# Antibody variants against Mini-ribonuclease 3

The target is Mini-ribonuclease 3 from Clostridia, a small member of the RNase III family. The site is largely helical, with an acidic stretch, a neighbouring hydrophobic spot and loops near the N-terminus. The binder is an antibody Fv, with its heavy chain (HC) and light chain (LC) each numbered sequentially. All structures and binding effects here are computed, not measured.

Target sequence: MDSFIIKNNKILSKQEVMSLSPLIMAFIGDSVYDLFIRTHIAVKGNRPINKIHKECVQYVKASSQSEILKKLYDIFDEEEKDIIRRGRNVKSATIPKHAGIEEYRLATAFEALLGYLYLLGRYDRLDEILNCALNII

Starting Fv: VH: EVQLVQSGAEVKKPGSSVKVSCKASGYTFNQYSISWVRQAPGQGLEWMGEIRIRDDDAYYAQKFQGRVTITADESTSTAYMELSSLRSEDTAVYYCARPLGIGFTALAYWGQGTLVTVSS VL: NFMLTQPHSVSESPGKTVTISCTRSSGSIIYSFVQWYQQRPGSAPTTVIYRNDQRPSGVPDRFSGSIDSSSNSASLTISGLKTEDEADYYCQSRDRSTRAKVFGGGTKLTVL

Predicted starting complex, target first:
Amino acid sequence: MDSFIIKNNKILSKQEVMSLSPLIMAFIGDSVYDLFIRTHIAVKGNRPINKIHKECVQYVKASSQSEILKKLYDIFDEEEKDIIRRGRNVKSATIPKHAGIEEYRLATAFEALLGYLYLLGRYDRLDEILNCALNII
Amino acid sequence: EVQLVQSGAEVKKPGSSVKVSCKASGYTFNQYSISWVRQAPGQGLEWMGEIRIRDDDAYYAQKFQGRVTITADESTSTAYMELSSLRSEDTAVYYCARPLGIGFTALAYWGQGTLVTVSS
Amino acid sequence: NFMLTQPHSVSESPGKTVTISCTRSSGSIIYSFVQWYQQRPGSAPTTVIYRNDQRPSGVPDRFSGSIDSSSNSASLTISGLKTEDEADYYCQSRDRSTRAKVFGGGTKLTVL
């Protein structure tokens, strides 16, 4: 039984995913991470939505994603580290006002890795990383 | 119903090769990997390698690197494992297996096994 | 590159509880999911636990899995033992650097 949104006939080949910009991978990974975190926080119980939102922000903000990537770096394999490097090095038209450039780049790299794994259909690996991320924050 | 049906038992001489087939049915073949796991008589399970069908990308346990080749034919929904330079220590039951679901590590659907006997 | 070490055998009486350990030799057990397989004589293995503590459909809830970071080990616990539980049990985890699926050496469970 599939554990994610993509249906049974739509995993992408590695070549197809690698043809995408790391920004497109990060675009997907942002949603994957947000959905995971929202689910984790929401299922703790019926609470005011403002409190749930504030908790989620602590996990999804760029500084948190940067910290997660740095602390988990040694658990990634060489293929995953390649995706991280590509995500960190991609040029962006938008530079955040308040986050350091390095924090933004590392957050983009983290999201690119999550998007890469999601599009390839490596769902157990994705879930391993996401659960480790919960333990960092 | 997911099924993996393997080719029949083989008797081989040392130094030769064996190619075991694994025909899949009941699911979309290229959406899952196929692993090969062997078990020598009275011994435990040993992972040999797997193929990601979607990419035609196979990778192997270091112990078998250079001796094992794992391939797949999408037109027949069949995976193959070929082991070369056979030794008596390669006598084992060889299983193909598919993950429980897309992207799962757990191997839930197994072929019936193929006994390969390597003797002089 | 790591090994998973299991006891060679365990035994217990019907109705009792048994725990089978699986100790990882290097790298933390928390970073890769642990699976457990049951194998009866003459049969292919079946999955009884995946993702450390999840049961596939059809596996009785008397089977449970856990991990312990302090001892760097996983455990399969079978409560309410039945004679049909007599089998070999293997743990398995993934090597992150090579992606290899590493099996433990196996544990023969005898139900007396």
């Amino acid at each position: 039984m599939d554990s994610f949104i993509i249906k049974n006939n739509k995993i992408l080949s590695k070549q197809e995913v690698m043809s995408l910009s790391p920004l497109i991978m990060a675009f997907i990974g942002d949603s994957v991470y947000d959905l995971f975190i929202r689910t984790h926080i929401a299922v703790k119980g019926n609470r005011p939505i403002n409190k749930i939102h504030k908790e989620c922000v602590q996990y999804v903000k760029a500084s948190s994603q940067s910290e997660i990537l740095k602390k988990l770096y040694d658990i990634f394999d060489e293929e995953e580290k390649d995706i991280i490097r590509r995500g960190r090095n991609v040029k962006s038209a938008t530079i955040p006002k308040h986050a350091g450039i390095e924090e933004y780049r590392l957050a983009t790299a983290f999201e690119a890795l999550l998007g890469y794994l999601y599009l390839l259909g490596r769902y157990d690996r994705l879930d391993e990383i996401l659960n480790c991320a919960l333990n960092i924050i | 119903e997911v099924q993996l049906v393997q080719s029949g038992a083989e008797v081989k001489k040392p130094g030769s090769s064996v190619k075991v087939s694994c025909k899949a049915s009941g699911y979309t073949f290229n959406q899952y990997s196929i692993s090969w796991v062997r078990q020598a008589p009275g011994q435990g399970l040993e992972w040999m390698g797997e193929i990601r069908i979607r990419d035609d990308d196979a990778y192997y346990a270091q112990k078998f690197q250079g001796r094992v080749t794992i391939t797949a034919d999408e037109s027949t929904s069949t995976a193959y494992m070929e082991l070369s330079s056979l030794r008596s220590e390669d006598t084992a039951v060889y299983y193909c297996a598919r993950p429980l679901g897309i992207g799962f590590t757990a191997l839930a659907y197994w072929g019936q096994g193929t006994l390969v006997t390597v003797s002089s | 590159n790591f090994m998973l070490t299991q006891p060679h055998s365990v035994s217990e009486s019907p109705g009792k509880t048994v725990t089978i350990s699986c100790t990882r030799s290097s790298g933390s057990i928390i970073y890769s999911f642990v699976q457990w397989y049951q194998q009866r004589p003459g049969s292919a293995p079946t999955t009884v636990i995946y993702r450390n503590d999840q049961r596939p459909s059809g596996v009785p809830d008397r089977f449970s899995g856990s991990i312990d970071s302090s001892s760097n080990s996983a455990s399969l616990t079978i409560s309410g033992l039945k004679t049909e539980d007599e089998a070999d049990y293997y743990c398995q985890s993934r090597d992150r650097s090579t992606r290899a699926k590493v099996f433990g050496g196996g544990t023969k469970l005898t139900v007396l």

Residues marked HC or LC belong to the antibody. Each mutant is built on, and compared with, the working design, meaning the best one so far.

## 1. HC Q31T

HC Q31T is far less likely to bind than the starting Fv, by the model. In CDR-H1, HC Gln31 rests against target Asn9 and Ile11. Threonine is shorter and branches close to the backbone, which may fit poorly here, but the mutant gives no reliable complex in which to check.

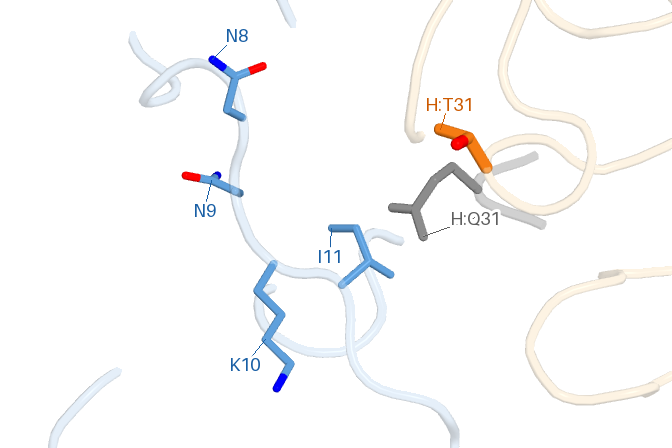
HC Q31T beside target Asn8, Asn9, Lys10 and Ile11, with the old side chain gray, the new one orange and the target residues blue. Here and below, any dashes link polar atoms that lie close in one sampled model; some don't hold up in repeat predictions, and the text doesn't count them.

## 2. HC R52L

HC R52L underperforms in silico. HC Arg52, in CDR-H2, hydrogen-bonds to the backbone of target Leu12 and Leu120 and lies against Leu120. A leucine side chain offers a hydrophobic surface without charge or hydrogen bonding, so the position may prefer something polar. The model cannot place this mutant with confidence.

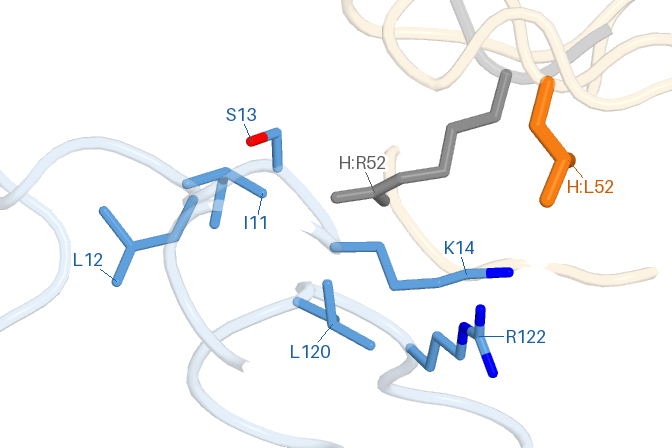
HC R52L near target Ile11 to Lys14, Leu120 and Arg122.

## 3. HC R52E

Reversing the charge with HC R52E makes little difference in silico, and the starting Fv stays. HC Glu52 keeps no lasting contact with the target, and the salt bridge from HC Arg54 to target Glu16 also goes. The arginine's contacts at HC position 52 therefore look dispensable, and their loss alone is unlikely to explain the leucine result.

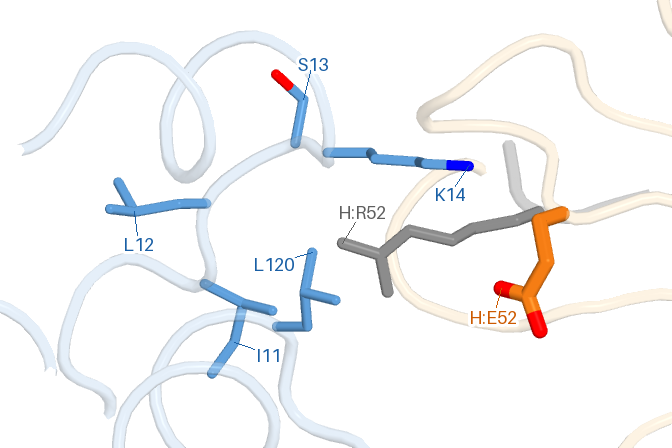
HC R52E with target Ile11 to Lys14 and Leu120.

## 4. LC I30P

With LC I30P, the Fv is about as likely to bind as before, by the model. Both isoleucine and proline only graze target Cys132 from CDR-L1. The loop seems to tolerate proline's backbone restraint without profiting from it, and the mutation is not kept.

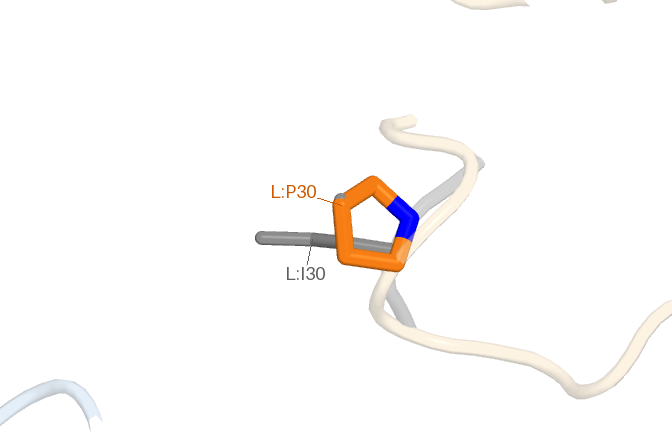
LC I30P, with no target residue close enough to be drawn.

## 5. HC R54H / LC R51L

The pair HC R54H / LC R51L underperforms badly in silico. HC Arg54 lies along target Ile11 and Ser13, hydrogen-bonds to the Ile11 backbone and forms a salt bridge with Glu16. LC Arg51, in CDR-L2, pairs with target Asp124 and Asp127. Histidine is mostly neutral and leucine uncharged, so lost charge pairing is a plausible cause. No dependable complex emerges, and the two effects cannot be separated.

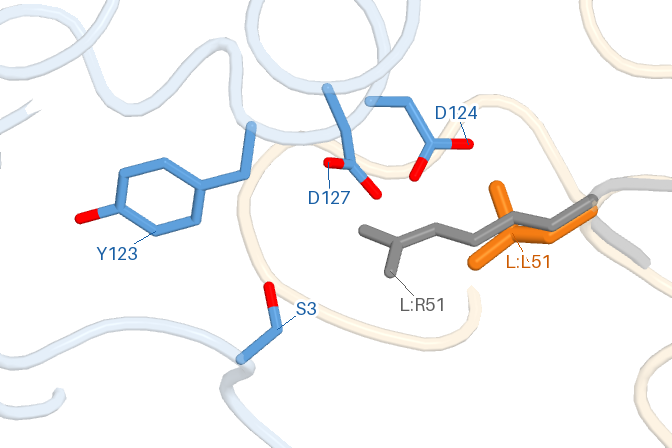
LC R51L, overlaid on the earlier design's pose, near target Ser3, Tyr123, Asp124 and Asp127.

## 6. HC G103L / LC F33N

The model rates HC G103L / LC F33N much less likely to bind. HC Gly103 brings CDR-H3 close enough for main-chain hydrogen bonds with target Gly121 and Asp124, while LC Phe33 covers target Asp124, Asp127 and Glu128. Leucine might crowd that close approach, and asparagine gives up the broad aromatic face. Either could be responsible, and the mutant's placement is uncertain.

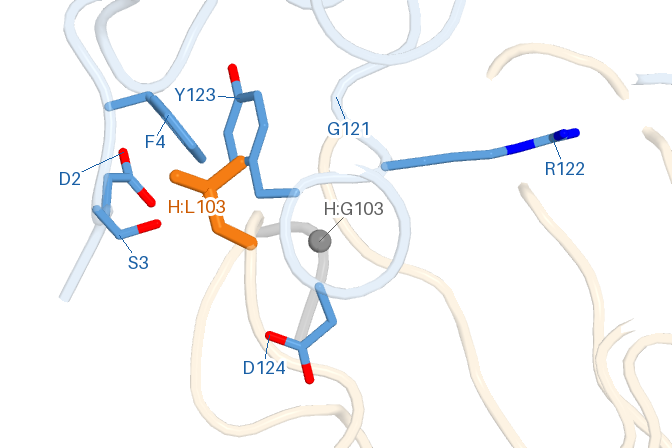
HC G103L, superposed on the earlier design's pose, among target Asp2 to Phe4 and Gly121 to Asp124.

## 7. HC F104S

HC F104S outperforms the starting Fv in silico and becomes the working design. HC Phe104, in CDR-H3, only brushes target Met1 and Asp124, and serine retains the light touch on Asp124. Meanwhile LC Arg51 now packs against target Asp127, already its salt-bridge partner. Removing a bulky, little-used ring may let the neighbouring residues settle onto the acidic helix.

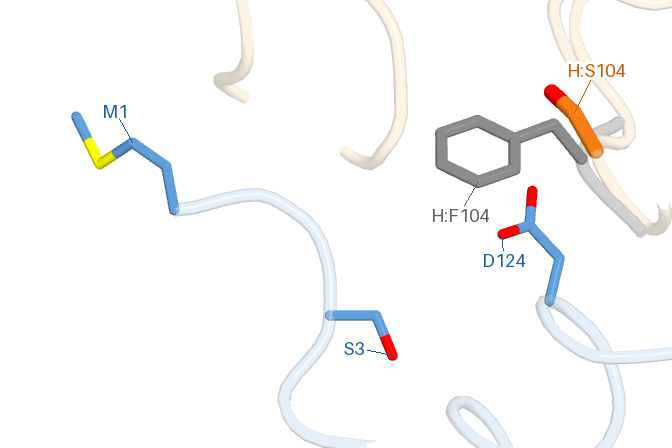
HC F104S next to target Met1, Ser3 and Asp124.

## 8. HC R52Y

HC R52Y falls far below the new working design in silico. It exchanges the arginine that reaches the backbone of target Leu12 and Leu120 for a rigid aromatic ring, and no trustworthy pose results. Taken with leucine and glutamate, this suggests that the position accepts a flexible side chain of either charge more readily than a bulky, uncharged one.

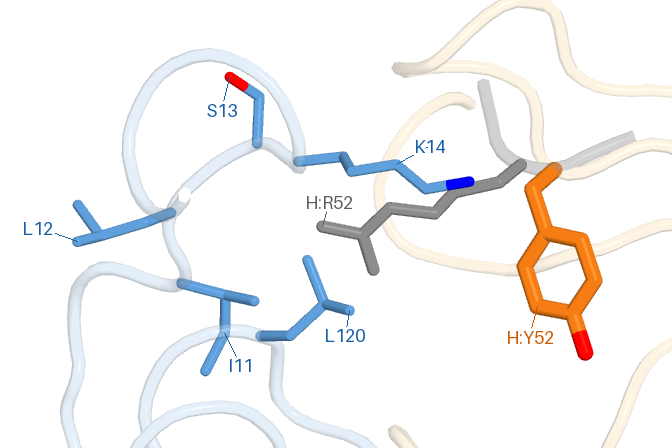
HC R52Y facing target Ile11 to Lys14 and Leu120.

## 9. HC Q31I

By the model, binding is much less likely with HC Q31I. In the working design, HC Gln31 touches target Ile11 and hydrogen-bonds to its backbone. An isoleucine side chain cannot make that bond, and the mutant has no well-defined docking. Threonine and isoleucine both branch at the beta carbon, so their shape may matter as much as the missing amide.

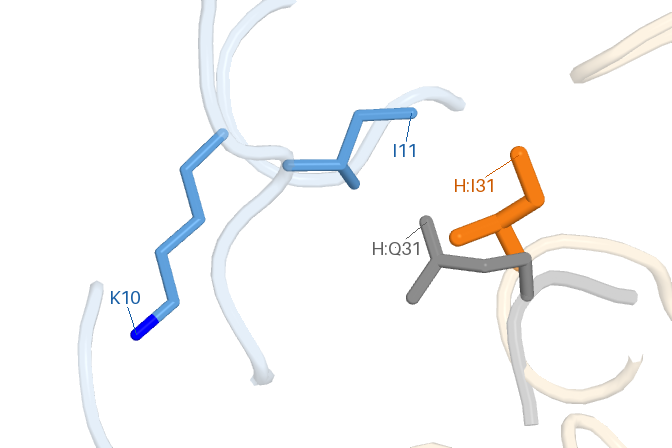
HC Q31I alongside target Lys10 and Ile11.

## 10. HC D55T / LC R94Y

Together, HC D55T / LC R94Y underperform by a wide margin in silico. HC Asp55 sits against target Ser13 and Lys14 and hydrogen-bonds to the Lys14 backbone. LC Arg94, in CDR-L3, forms a salt bridge with target Glu128, although it also lies near the like charge of Arg125. Losing the polar contacts may outweigh any relief of repulsion, but there is no convincing complex, and neither mutation is tested alone.

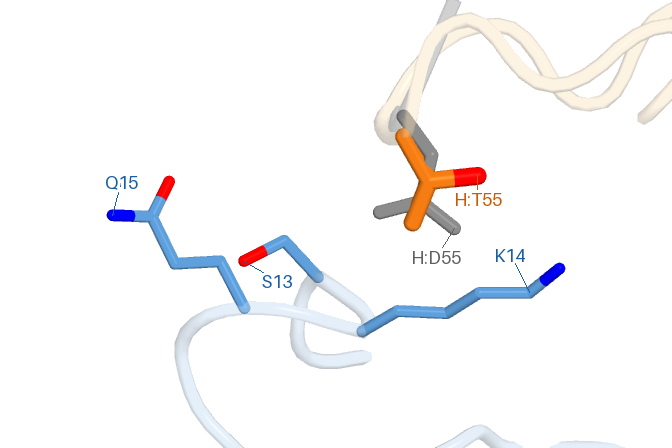
HC D55T, laid over the earlier design's pose, with target Ser13, Lys14 and Gln15.

## 11. HC S104F / LC I29V

HC S104F / LC I29V comes out about level in silico and is not carried forward. The restored HC Phe104 skims target Asp2 and Asp124, while LC position 29 has no persistent target contact with either side chain. LC Arg51 loses its packing against target Asp127, as does HC Arg54 against target Ile11. The contacts do not explain why undoing the earlier gain costs so little in this pairing.

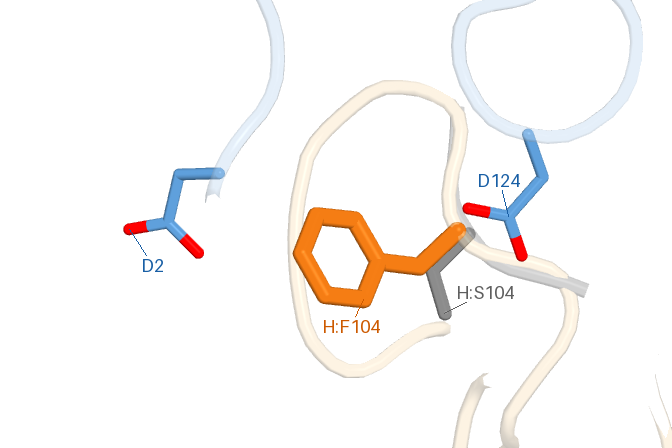
HC S104F close to target Asp2 and Asp124.

## 12. HC S104E / LC R99Y

The mutant HC S104E / LC R99Y is far less likely to bind, by the model. HC Ser104 lies just within reach of target Asp124, where a glutamate could be repelled. LC Arg99 forms salt bridges with target Asp77 and Glu79, despite nearby Lys14 and Arg122, and tyrosine cannot replace them. Both mutations plausibly worsen the charge match, though their shares are unknown and the bound arrangement is unresolved.

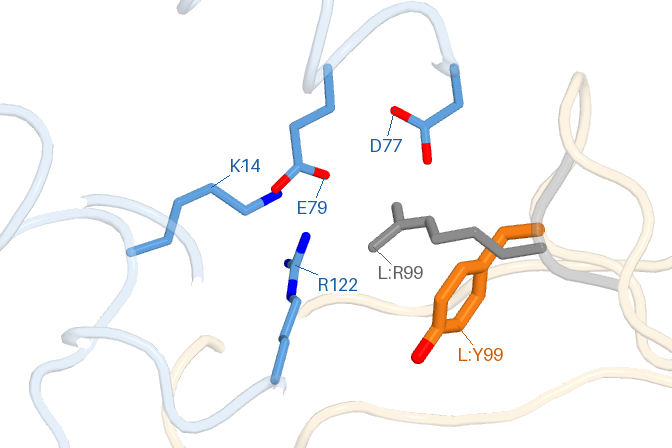
LC R99Y amid target Lys14, Asp77, Glu79 and Arg122.

## 13. HC R52E / LC S97I

In silico, HC R52E / LC S97I outperforms the working design, and both mutations are kept. HC Glu52 again gives up the contacts with target Leu12 and Leu120, and HC Arg54 loses its salt bridge to target Glu16. HC Gln31 also lets go of target Ile11. In CDR-L3, LC Ile97 merely grazes target Asp77, as serine does.

These contacts do not account for the gain. The neutral result for HC R52E alone hints at a role for LC Ile97, but that mutant still carries HC Phe104, so the credit stays with the pair.

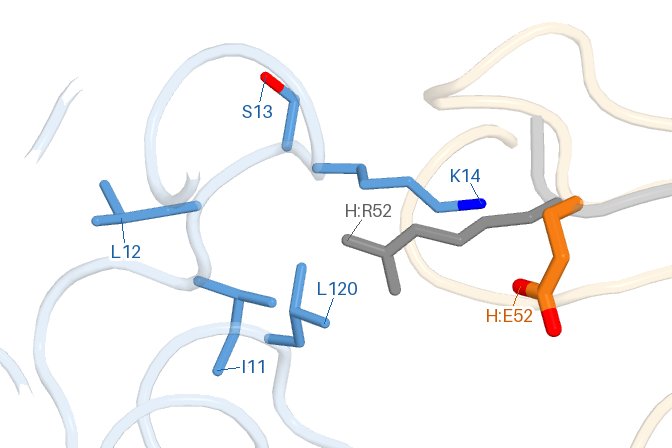
HC R52E opposite target Ile11 to Lys14 and Leu120.

## 14. LC R96P

LC R96P makes the Fv far more likely to bind, by the model, and joins the working design. LC Arg96 hydrogen-bonds to the backbone of target Asp74 and leans on Ile75. Proline drops the bond but keeps the packing, and LC Ile97 now meets target Ile75 too. Proline may hold CDR-L3 in a shape that presents both nonpolar side chains to this hydrophobic spot. The gain comes even though HC Asp57 now lies near the like charge of target Glu79.

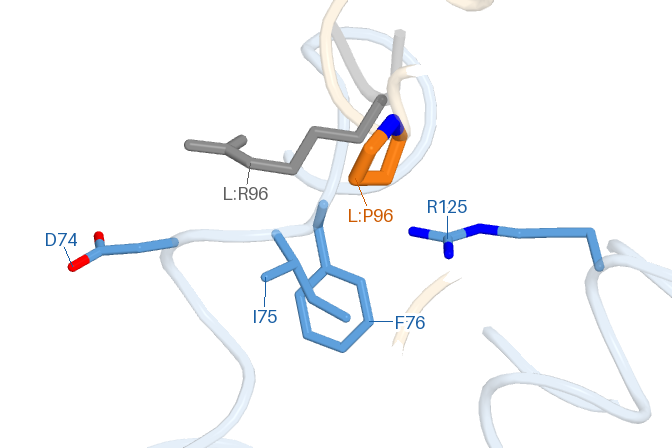
LC R96P with target Asp74, Ile75, Phe76 and Arg125.

## The final design and what the target wants

The best design carries HC R52E/F104S and LC R96P/S97I. It far outperforms the starting Fv in silico, and its interface is predicted with confidence.

Final Fv: VH: EVQLVQSGAEVKKPGSSVKVSCKASGYTFNQYSISWVRQAPGQGLEWMGEIEIRDDDAYYAQKFQGRVTITADESTSTAYMELSSLRSEDTAVYYCARPLGIGSTALAYWGQGTLVTVSS VL: NFMLTQPHSVSESPGKTVTISCTRSSGSIIYSFVQWYQQRPGSAPTTVIYRNDQRPSGVPDRFSGSIDSSSNSASLTISGLKTEDEADYYCQSRDPITRAKVFGGGTKLTVL

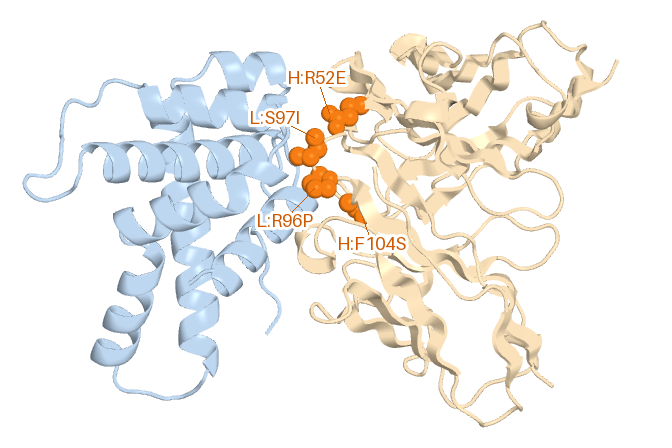
The whole final complex, with the target pale blue, the Fv pale orange and the side chains that differ from the start as orange spheres.

The predictions favor a close fit to the target's acidic helix. LC Arg51 supplies positive charge for target Asp124 and Asp127, and LC Phe33 lays an aromatic face across them and Glu128. HC Gly103 and HC Thr105 hydrogen-bond to target Asp124, while HC Ile102 packs against target Tyr123. A small, neutral serine appears to suit HC position 104.

Around target Ile75, they favor hydrophobic packing from LC Tyr31, Pro96 and Ile97, with LC Arg99 pairing with target Asp77 and Glu79. Toward the target's N-terminus, HC Arg54 lies along Ile11 and Ser13, and the acidic HC Asp55 and Asp57 engage target Lys14.

The model disfavors threonine or isoleucine at HC position 31 and leucine or tyrosine at HC position 52, although neither position needs a steady target contact. Removing the interface arginines, enlarging HC Gly103, replacing LC Phe33 or HC Asp55, or adding an acid beside target Asp124 also looks risky, though that evidence comes only from paired mutations.